# A minibinder against the Albimonas enamine deaminase RidA

Target, RidA from Albimonas (YjgF/YER057c/UK114 family): MKRTPVNPLDWSAALPMSQGELIEGASRRLRIAGQGELWEDPDDPAGLGVGCPGDMARQLEAALSNVDAVLSAAGMARRHLVQVRLLTTDMRALLAEADAYAAWIAEAGVAPPLTLIGVAALVHPDLMVMVEAEAEA

Starting binder, 78 residues: SLSKMSGTVVFPDGTIVTVRAKIKNGKLELEIKLLVPSGEISEESLKRIEELIDRLNSFETVEEVYDLMSEYIKKYNR

Folding the sequences together gives this model.
Amino acid sequence: MKRTPVNPLDWSAALPMSQGELIEGASRRLRIAGQGELWEDPDDPAGLGVGCPGDMARQLEAALSNVDAVLSAAGMARRHLVQVRLLTTDMRALLAEADAYAAWIAEAGVAPPLTLIGVAALVHPDLMVMVEAEAEA
Amino acid sequence: SLSKMSGTVVFPDGTIVTVRAKIKNGKLELEIKLLVPSGEISEESLKRIEELIDRLNSFETVEEVYDLMSEYIKKYNR
Repeated sequence: MKRTPVNPLDWSAALPMSQGELIEGASRRLRIAGQGELWEDPDDPAGLGVGCPGDMARQLEAALSNVDAVLSAAGMARRHLVQVRLLTTDMRALLAEADAYAAWIAEAGVAPPLTLIGVAALVHPDLMVMVEAEAEA
Repeated sequence: SLSKMSGTVVFPDGTIVTVRAKIKNGKLELEIKLLVPSGEISEESLKRIEELIDRLNSFETVEEVYDLMSEYIKKYNR
């Protein structure tokens, strides 16, 4: 697989992302559902428990570590990420943790396109952030 | 006053350990799950998992569990 960063504009030069990335010769694709600080909870109305309620830093760390786990289970690694989306109910809290994402992706030596999205709600009221991603190899 | 958490460590051989912690009836309750995608655990990963479990079993708070899992995640996840 060959990856070519495509950055024709200046607005993201200091950010840990490419504006676009041309992918050539990939034979495997992994789509990663939104990951968060979540588990099975039969006592919850949605069947879901949320860890670290109110704590963006800890929830983001858990979400990113779950992405690592999904990658590993598919025989891939963080360096295979080609798209990342961070979905949050609290954009100011998420931006305060931007260095955590930057460090996490820098360890893999890649800069896939990234979108940060503010949403009105996530699947549980205590859930502040989810990470959706795609990988190719 | 952290009341519940989960954390997931990925070791260099691809072995995945998920730890969930909560307080139930005033006591720390742990759930530990292991996934071995390769079908075989390396000797080094087995030693690290045994050390992790031994330390986890000495804890009484969710915050202690979180701090240790965060340490392992930062050290091993790639």

The site on the target combined a strand-and-loop region around W39 and C52 with a helical face running from R58 to A73. The binder met it mainly with its first two strands, its second helix and its two ends. All structures here were modeled, so every effect on binding is a prediction rather than a measurement. Each variant was made from, and compared with, the best design so far, which I call the parent.

## The sheet and the second helix

With M5Q/L35F, predicted binding went down. In the binder's first strand, glutamine only grazed the target's E37, W39, G51 and C52, as methionine had. F35 packed against the target's A73, but the binder's P37 lost its own contact there, so the larger ring may simply have displaced a neighbor.

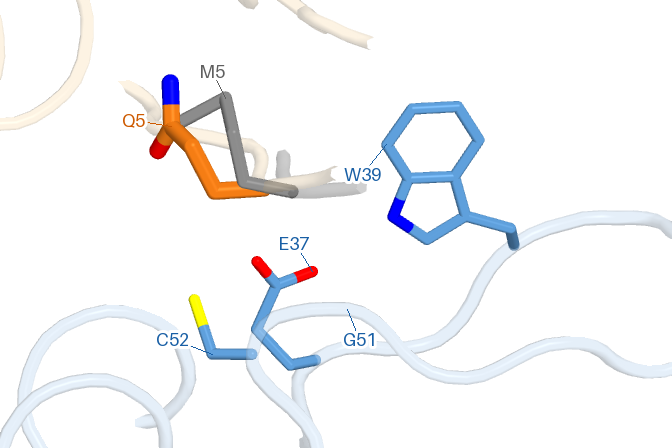
M5Q near the target's E37, W39, G51 and C52, with the old side chain gray, the new one orange and target residues blue. These views use one predicted model apiece and draw its polar contacts as dashes; only those that persist from model to model count as bonds in the text.

The binder bearing S70R/I73V was predicted to bind about as well as the parent. Arginine turned a hydrogen bond with the target's E61 into a salt bridge, while the shorter valine drew back from the target's S65. A gain and a loss may have canceled, and the parent stayed.

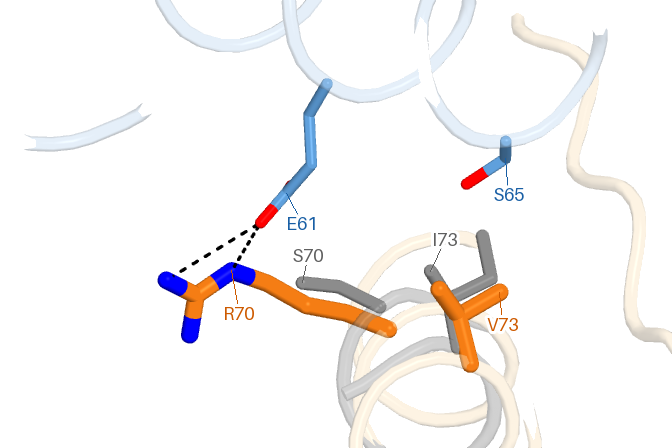
S70R/I73V with the target's E61 and S65.

I'd call S3T/R20V a predicted improvement, and it became the parent. Position 3 had no steady contact either way, and valine packed on the target's W39 as arginine had. The binder's K22 and K24 formed salt bridges with the target's D41/D43 loop, but those had also appeared in the neutral variant just before, so the contacts leave the gain unexplained.

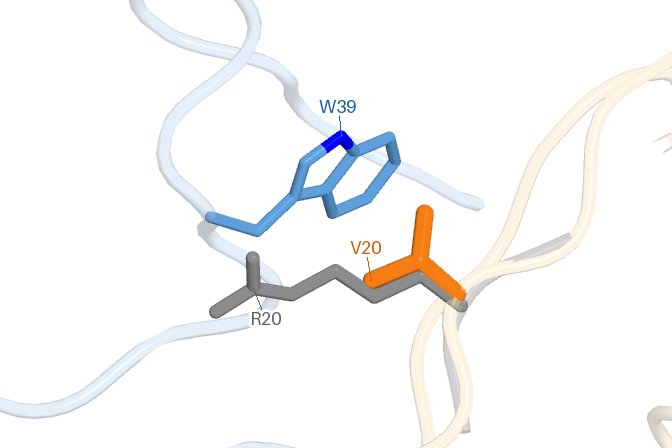
R20V beside the target's W39.

## The binder's ends and the edges of the site

Applied to this parent, L2D/E63Y strongly disfavored modeled binding. Aspartate gave up leucine's packing on the target's C52 and merely brushed P53. Tyrosine lay against the target's R58 but could not keep glutamate's salt bridge. Either loss could have mattered.

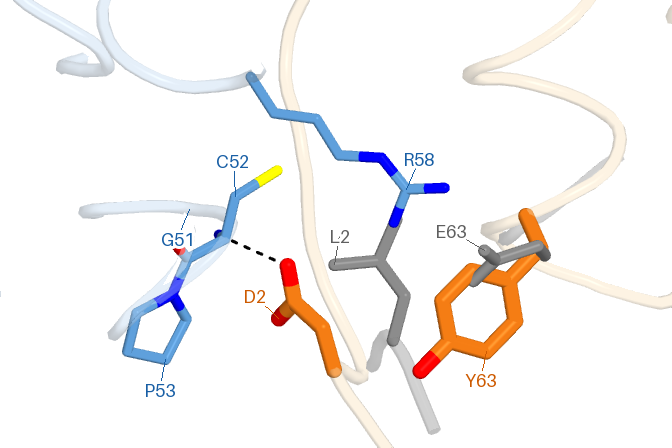
L2D/E63Y with the target's G51, C52, P53 and R58.

K4S/I16Q gave a much weaker predicted binder. Serine kept lysine's contacts with the target's W39 and C52 and added a hydrogen bond to the V50 backbone. I16 had covered the target's A69, S72 and A73, whereas glutamine held only A69, and the binder's G14 lost its backbone hydrogen bond to the target's S72. I suspect a polar amide suited that alanine-rich patch poorly.

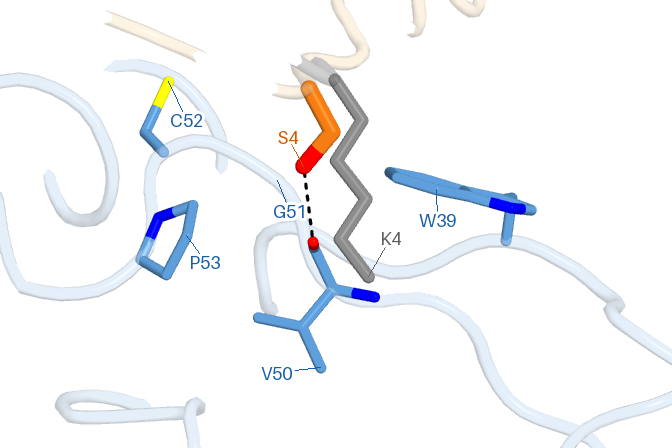
K4S with the target's W39, V50, G51, C52 and P53.

For V20I/R78Y, computed binding fell. Isoleucine still packed on the target's W39, and the binder's terminal residue kept its backbone hydrogen bond to the target's own R78. The contacts offered no explanation.

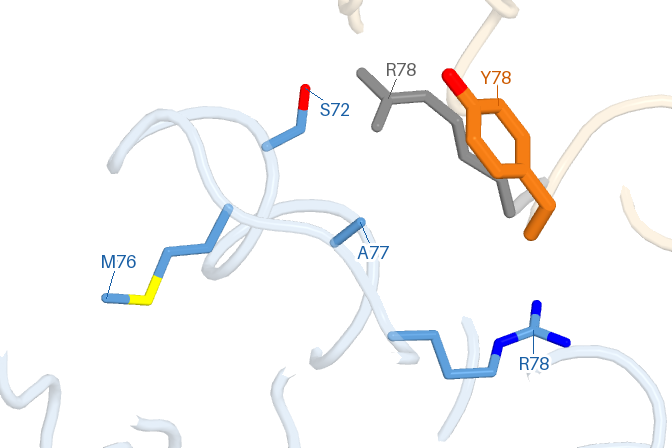
R78Y with the target's S72, M76, A77 and R78.

The binder carrying K4W/R78D was expected to bind far less well than the parent. Tryptophan left the target's W39 for D41, though its backbone still paired with C52. Aspartate lost the backbone bond to the target's R78, as did the binder's neighboring N77. Both ends had shifted, so I can't assign the damage to one.

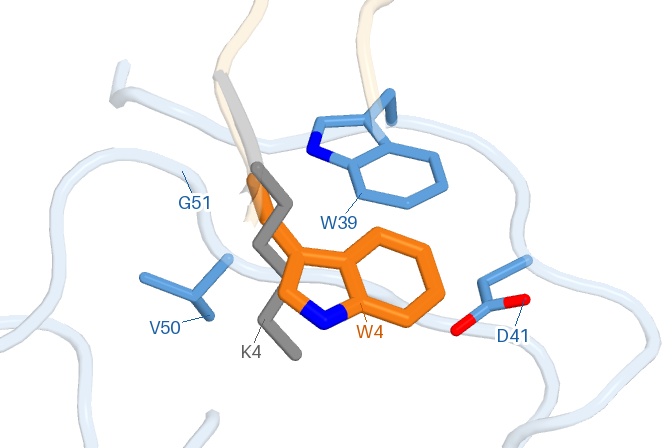
K4W with the target's W39, D41, V50 and G51.

## Across the target's helical face

I'd count I16D/I73T as a large predicted loss. Threonine swapped packing on the target's S65 for a hydrogen bond, but aspartate made no steady contact with the A69/S72/A73 patch, and the binder's G14 again let go of the target's S72. A carboxylate is costly to bury against alanines, which probably contributed.

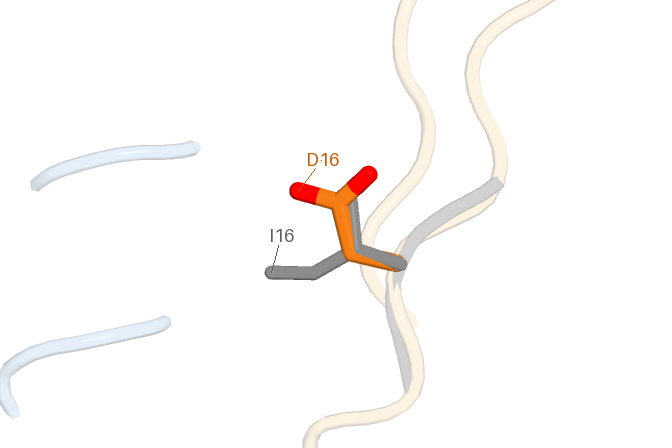
I16D, with the old binder laid onto the new pose and no target residue close enough to draw.

On the same parent, G7L/T8N favored binding in the model and was carried forward. Glycine had made no steady contact, while leucine reached the target's A62. Asparagine kept threonine's hydrogen bond to the target's N66 and also packed on A69. Fuller coverage of the helix plausibly outweighed the hydrogen bonds lost between the binder's K4 and the target's C52, and between S6 and the target's E37.

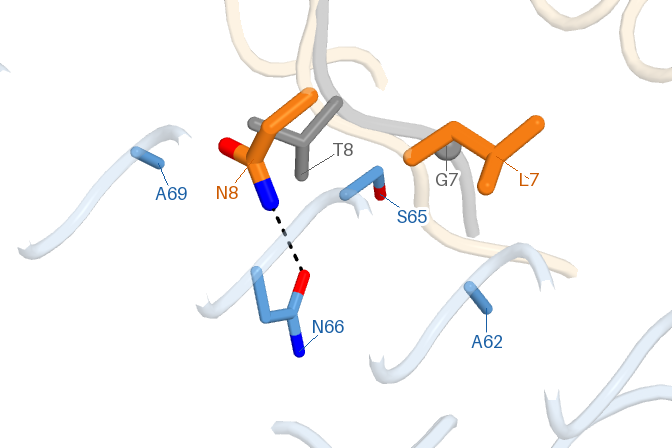
G7L/T8N with the target's A62, S65, N66 and A69.

V20R/I73V made a stronger predicted binder still, and it became the parent. The restored arginine packed on the target's W39, and valine stayed on S65, so little changed locally. The binder's K4, however, regained its backbone bond to the target's C52, packed on G51 and formed a salt bridge with D41. Better seating of the first strand may be the reason. Position 20 had now changed in both directions in improved variants, so neither residue can be called the better one.

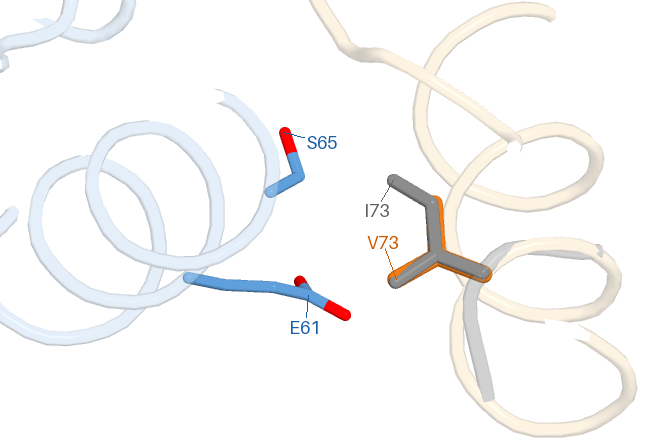
I73V with the target's E61 and S65.

With I16W/L35K, predicted binding dropped sharply. Tryptophan touched only A73 of the target patch that isoleucine had covered, and lysine lost leucine's faint contact with that same alanine. Tryptophan is hydrophobic too, so I infer that the patch may select for shape as well.

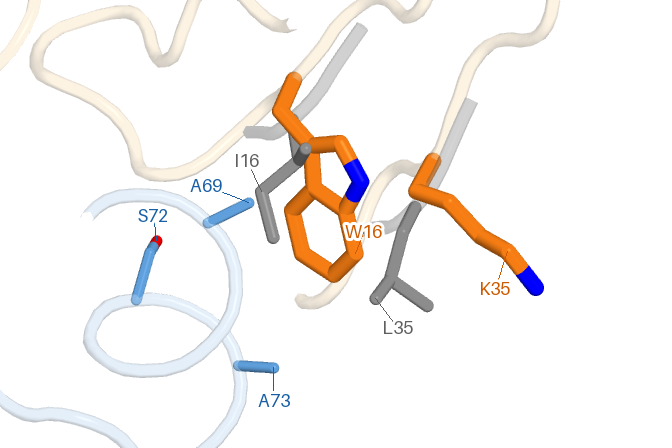
I16W/L35K with the target's A69, S72 and A73.

## The termini and the charged rim

The binder bearing D67Q/R78Y was modeled to hold the target about as well as the parent, and was not kept. Glutamine gave up a salt bridge with the target's R58. Tyrosine gave up another with E107, instead packing on the target's A77 and pairing backbones with its R78. These probably exposed ion pairs seemed dispensable.

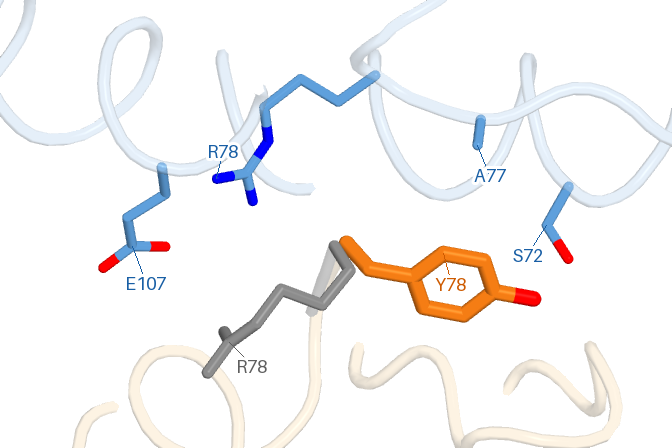
R78Y with the target's S72, A77, R78 and E107.

I'd call L2M/N77L a heavy loss for predicted binding. Methionine kept leucine's packing on the target's C52 and R58. L77 retained the backbone bond to the target's R78 and touched E107, but lost asparagine's hydrogen bond and packing with D68. That polar contact is the more visible casualty, though contacts also loosened along the binder's first strand.

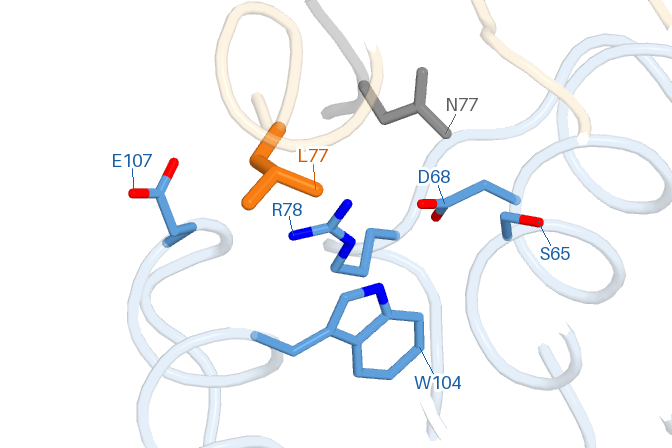
N77L with the target's S65, D68, R78, W104 and E107.

Applied to the parent, K4A/G14Y was neutral for computed binding and was not adopted. Alanine shed lysine's salt bridges to the target's D41 and D44 and its packing on G49 and G51, keeping the W39 contact and the C52 backbone bond. Tyrosine kept glycine's backbone bond to the target's S72 and added packing on S72, G75 and M76. Either the lysine side chain mattered little or the new ring compensated.

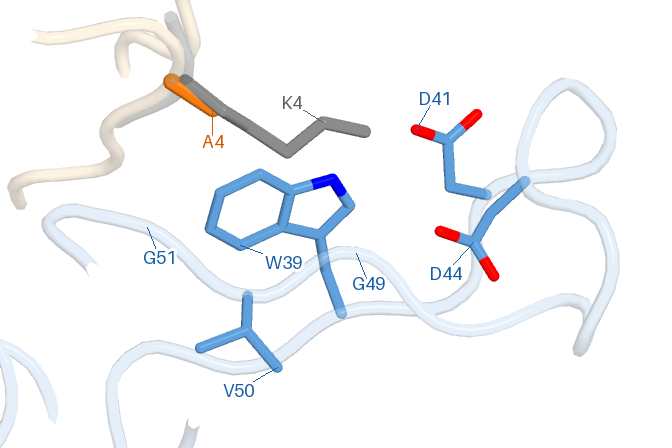
K4A with the target's W39, D41, D44, G49, V50 and G51.

E63D/R78K gave a predicted binder comparable to the parent, which again stayed. The shorter aspartate no longer reached the target's R58, while lysine preserved the salt bridge to E107. With this salt bridge to R58 apparently expendable, L2D became the likelier culprit in L2D/E63Y, although a tyrosine at 63 could have done harm of its own.

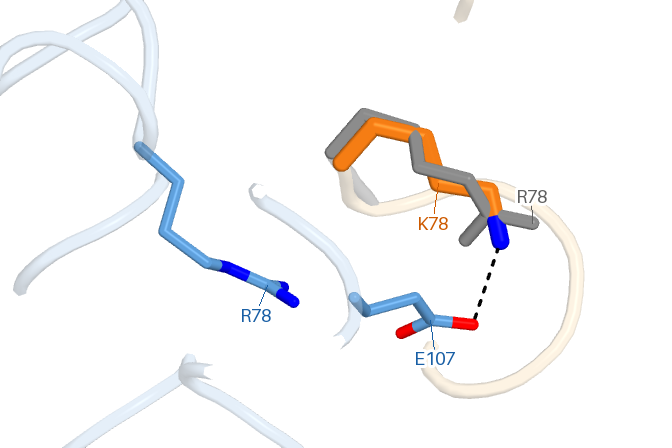
R78K with the target's R78 and E107.

## Around the target's E61 and A62

For L7F/R20I, modeled binding went far down. Phenylalanine kept leucine's packing on the target's E61 and A62 and spread onto S65, while the binder's N8 lost a hydrogen bond to that serine. Isoleucine still lay on the target's W39. The ring may have crowded the helix, but isoleucine at 20 had now appeared twice in weaker variants.

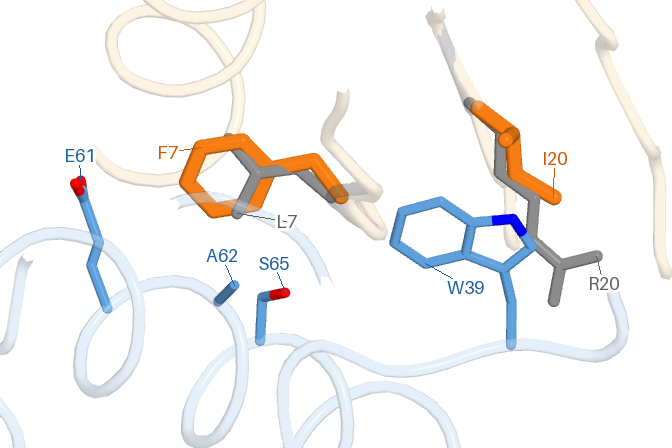
L7F/R20I with the target's W39, E61, A62 and S65.

The binder with L7V/Y66A was predicted to bind much less well than the parent. Valine reached the target's A62 but not E61. Y66 had packed on the target's C52, R58 and E61 and hydrogen-bonded to E61 and the R58 backbone, whereas alanine scarcely touched R58. Losing that bridge between the target's loop and helix was probably the larger cost.

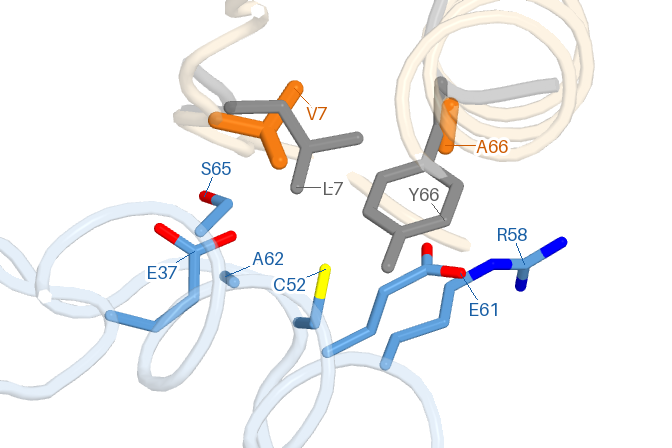
L7V/Y66A with the target's E37, C52, R58, E61, A62 and S65.

I'd score K22A/Y66W as a predicted loss. Alanine removed the salt bridges to the target's D41 and D43. Tryptophan packed on the target's R58 and E61 but lacked tyrosine's hydrogen bonds and C52 contact, and the binder's K4 also came off the C52 backbone. Aromatic bulk may have been only a partial substitute.

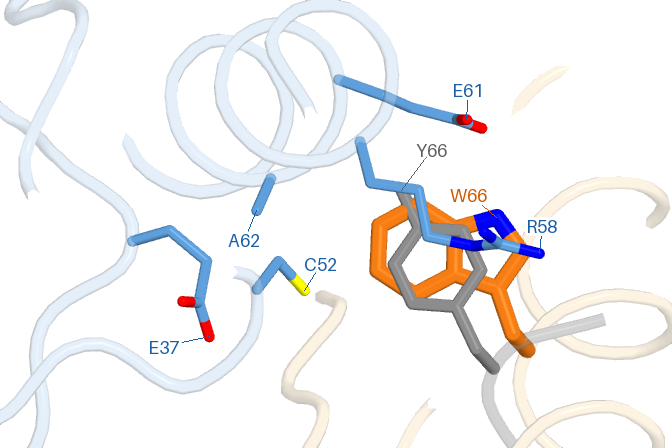
Y66W with the target's E37, C52, R58, E61 and A62.

On the parent, I16R/Y66F strongly disfavored predicted binding. Arginine just skimmed the target's A69, abandoning isoleucine's patch. Phenylalanine preserved the packing on the target's C52, R58 and E61 but, lacking the hydroxyl, made neither hydrogen bond. Since every other replacement of I16 had also accompanied a large drop, the hydroxyl's share remains uncertain.

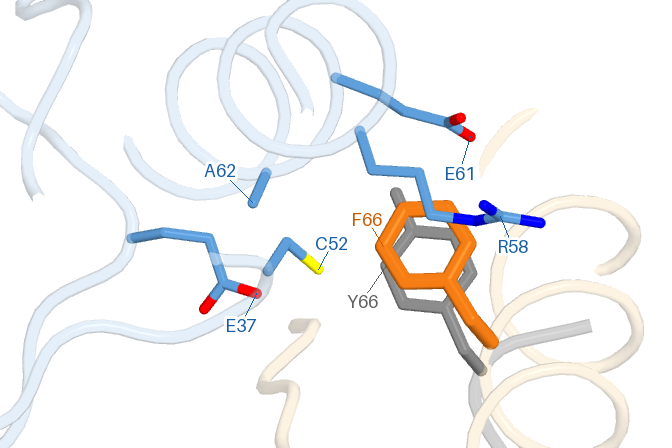
Y66F with the target's E37, C52, R58, E61 and A62.

## The whole interface

The best design was the V20R/I73V variant, which differed from the start by S3T/G7L/T8N/I73V. It was predicted to bind far better than the starting binder, with a confidently modeled interface.

Final binder: SLTKMSLNVVFPDGTIVTVRAKIKNGKLELEIKLLVPSGEISEESLKRIEELIDRLNSFETVEEVYDLMSEYVKKYNR

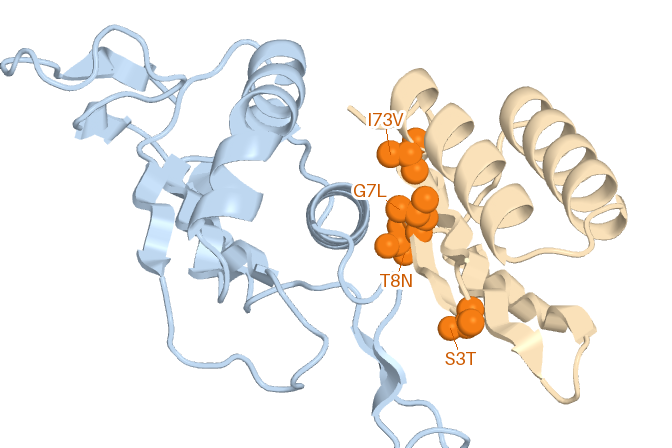
The final complex, with the target pale blue, the binder pale orange and the side chains that differ from the start as orange spheres.

Mutations came in pairs, so preferences at single positions are inferences. The predictions most consistently favored isoleucine at binder position 16, on the target's A69/S72/A73 patch, and tyrosine at 66, packing on the target's C52 and R58 and hydrogen-bonding to E61. Between them, they favored a medium aliphatic leucine at 7 over the target's A62, together with asparagine at 8 for the target's S65 and N66. At the ends, they favored leucine at 2 on the target's C52 and a polar asparagine at 77 against its D68.

Around the target's W39, arginine and valine both served at binder position 20, while lysines at 4, 22 and 24 complemented the target's acidic loop, though K4 could give way to alanine alongside G14Y. The salt bridges from binder positions 63, 67 and 78 looked optional. The predictions argued against polar, charged or bulky residues at 16, any of the tested substitutes at 2 or 66, phenylalanine or valine at 7, isoleucine at 20 and leucine at 77.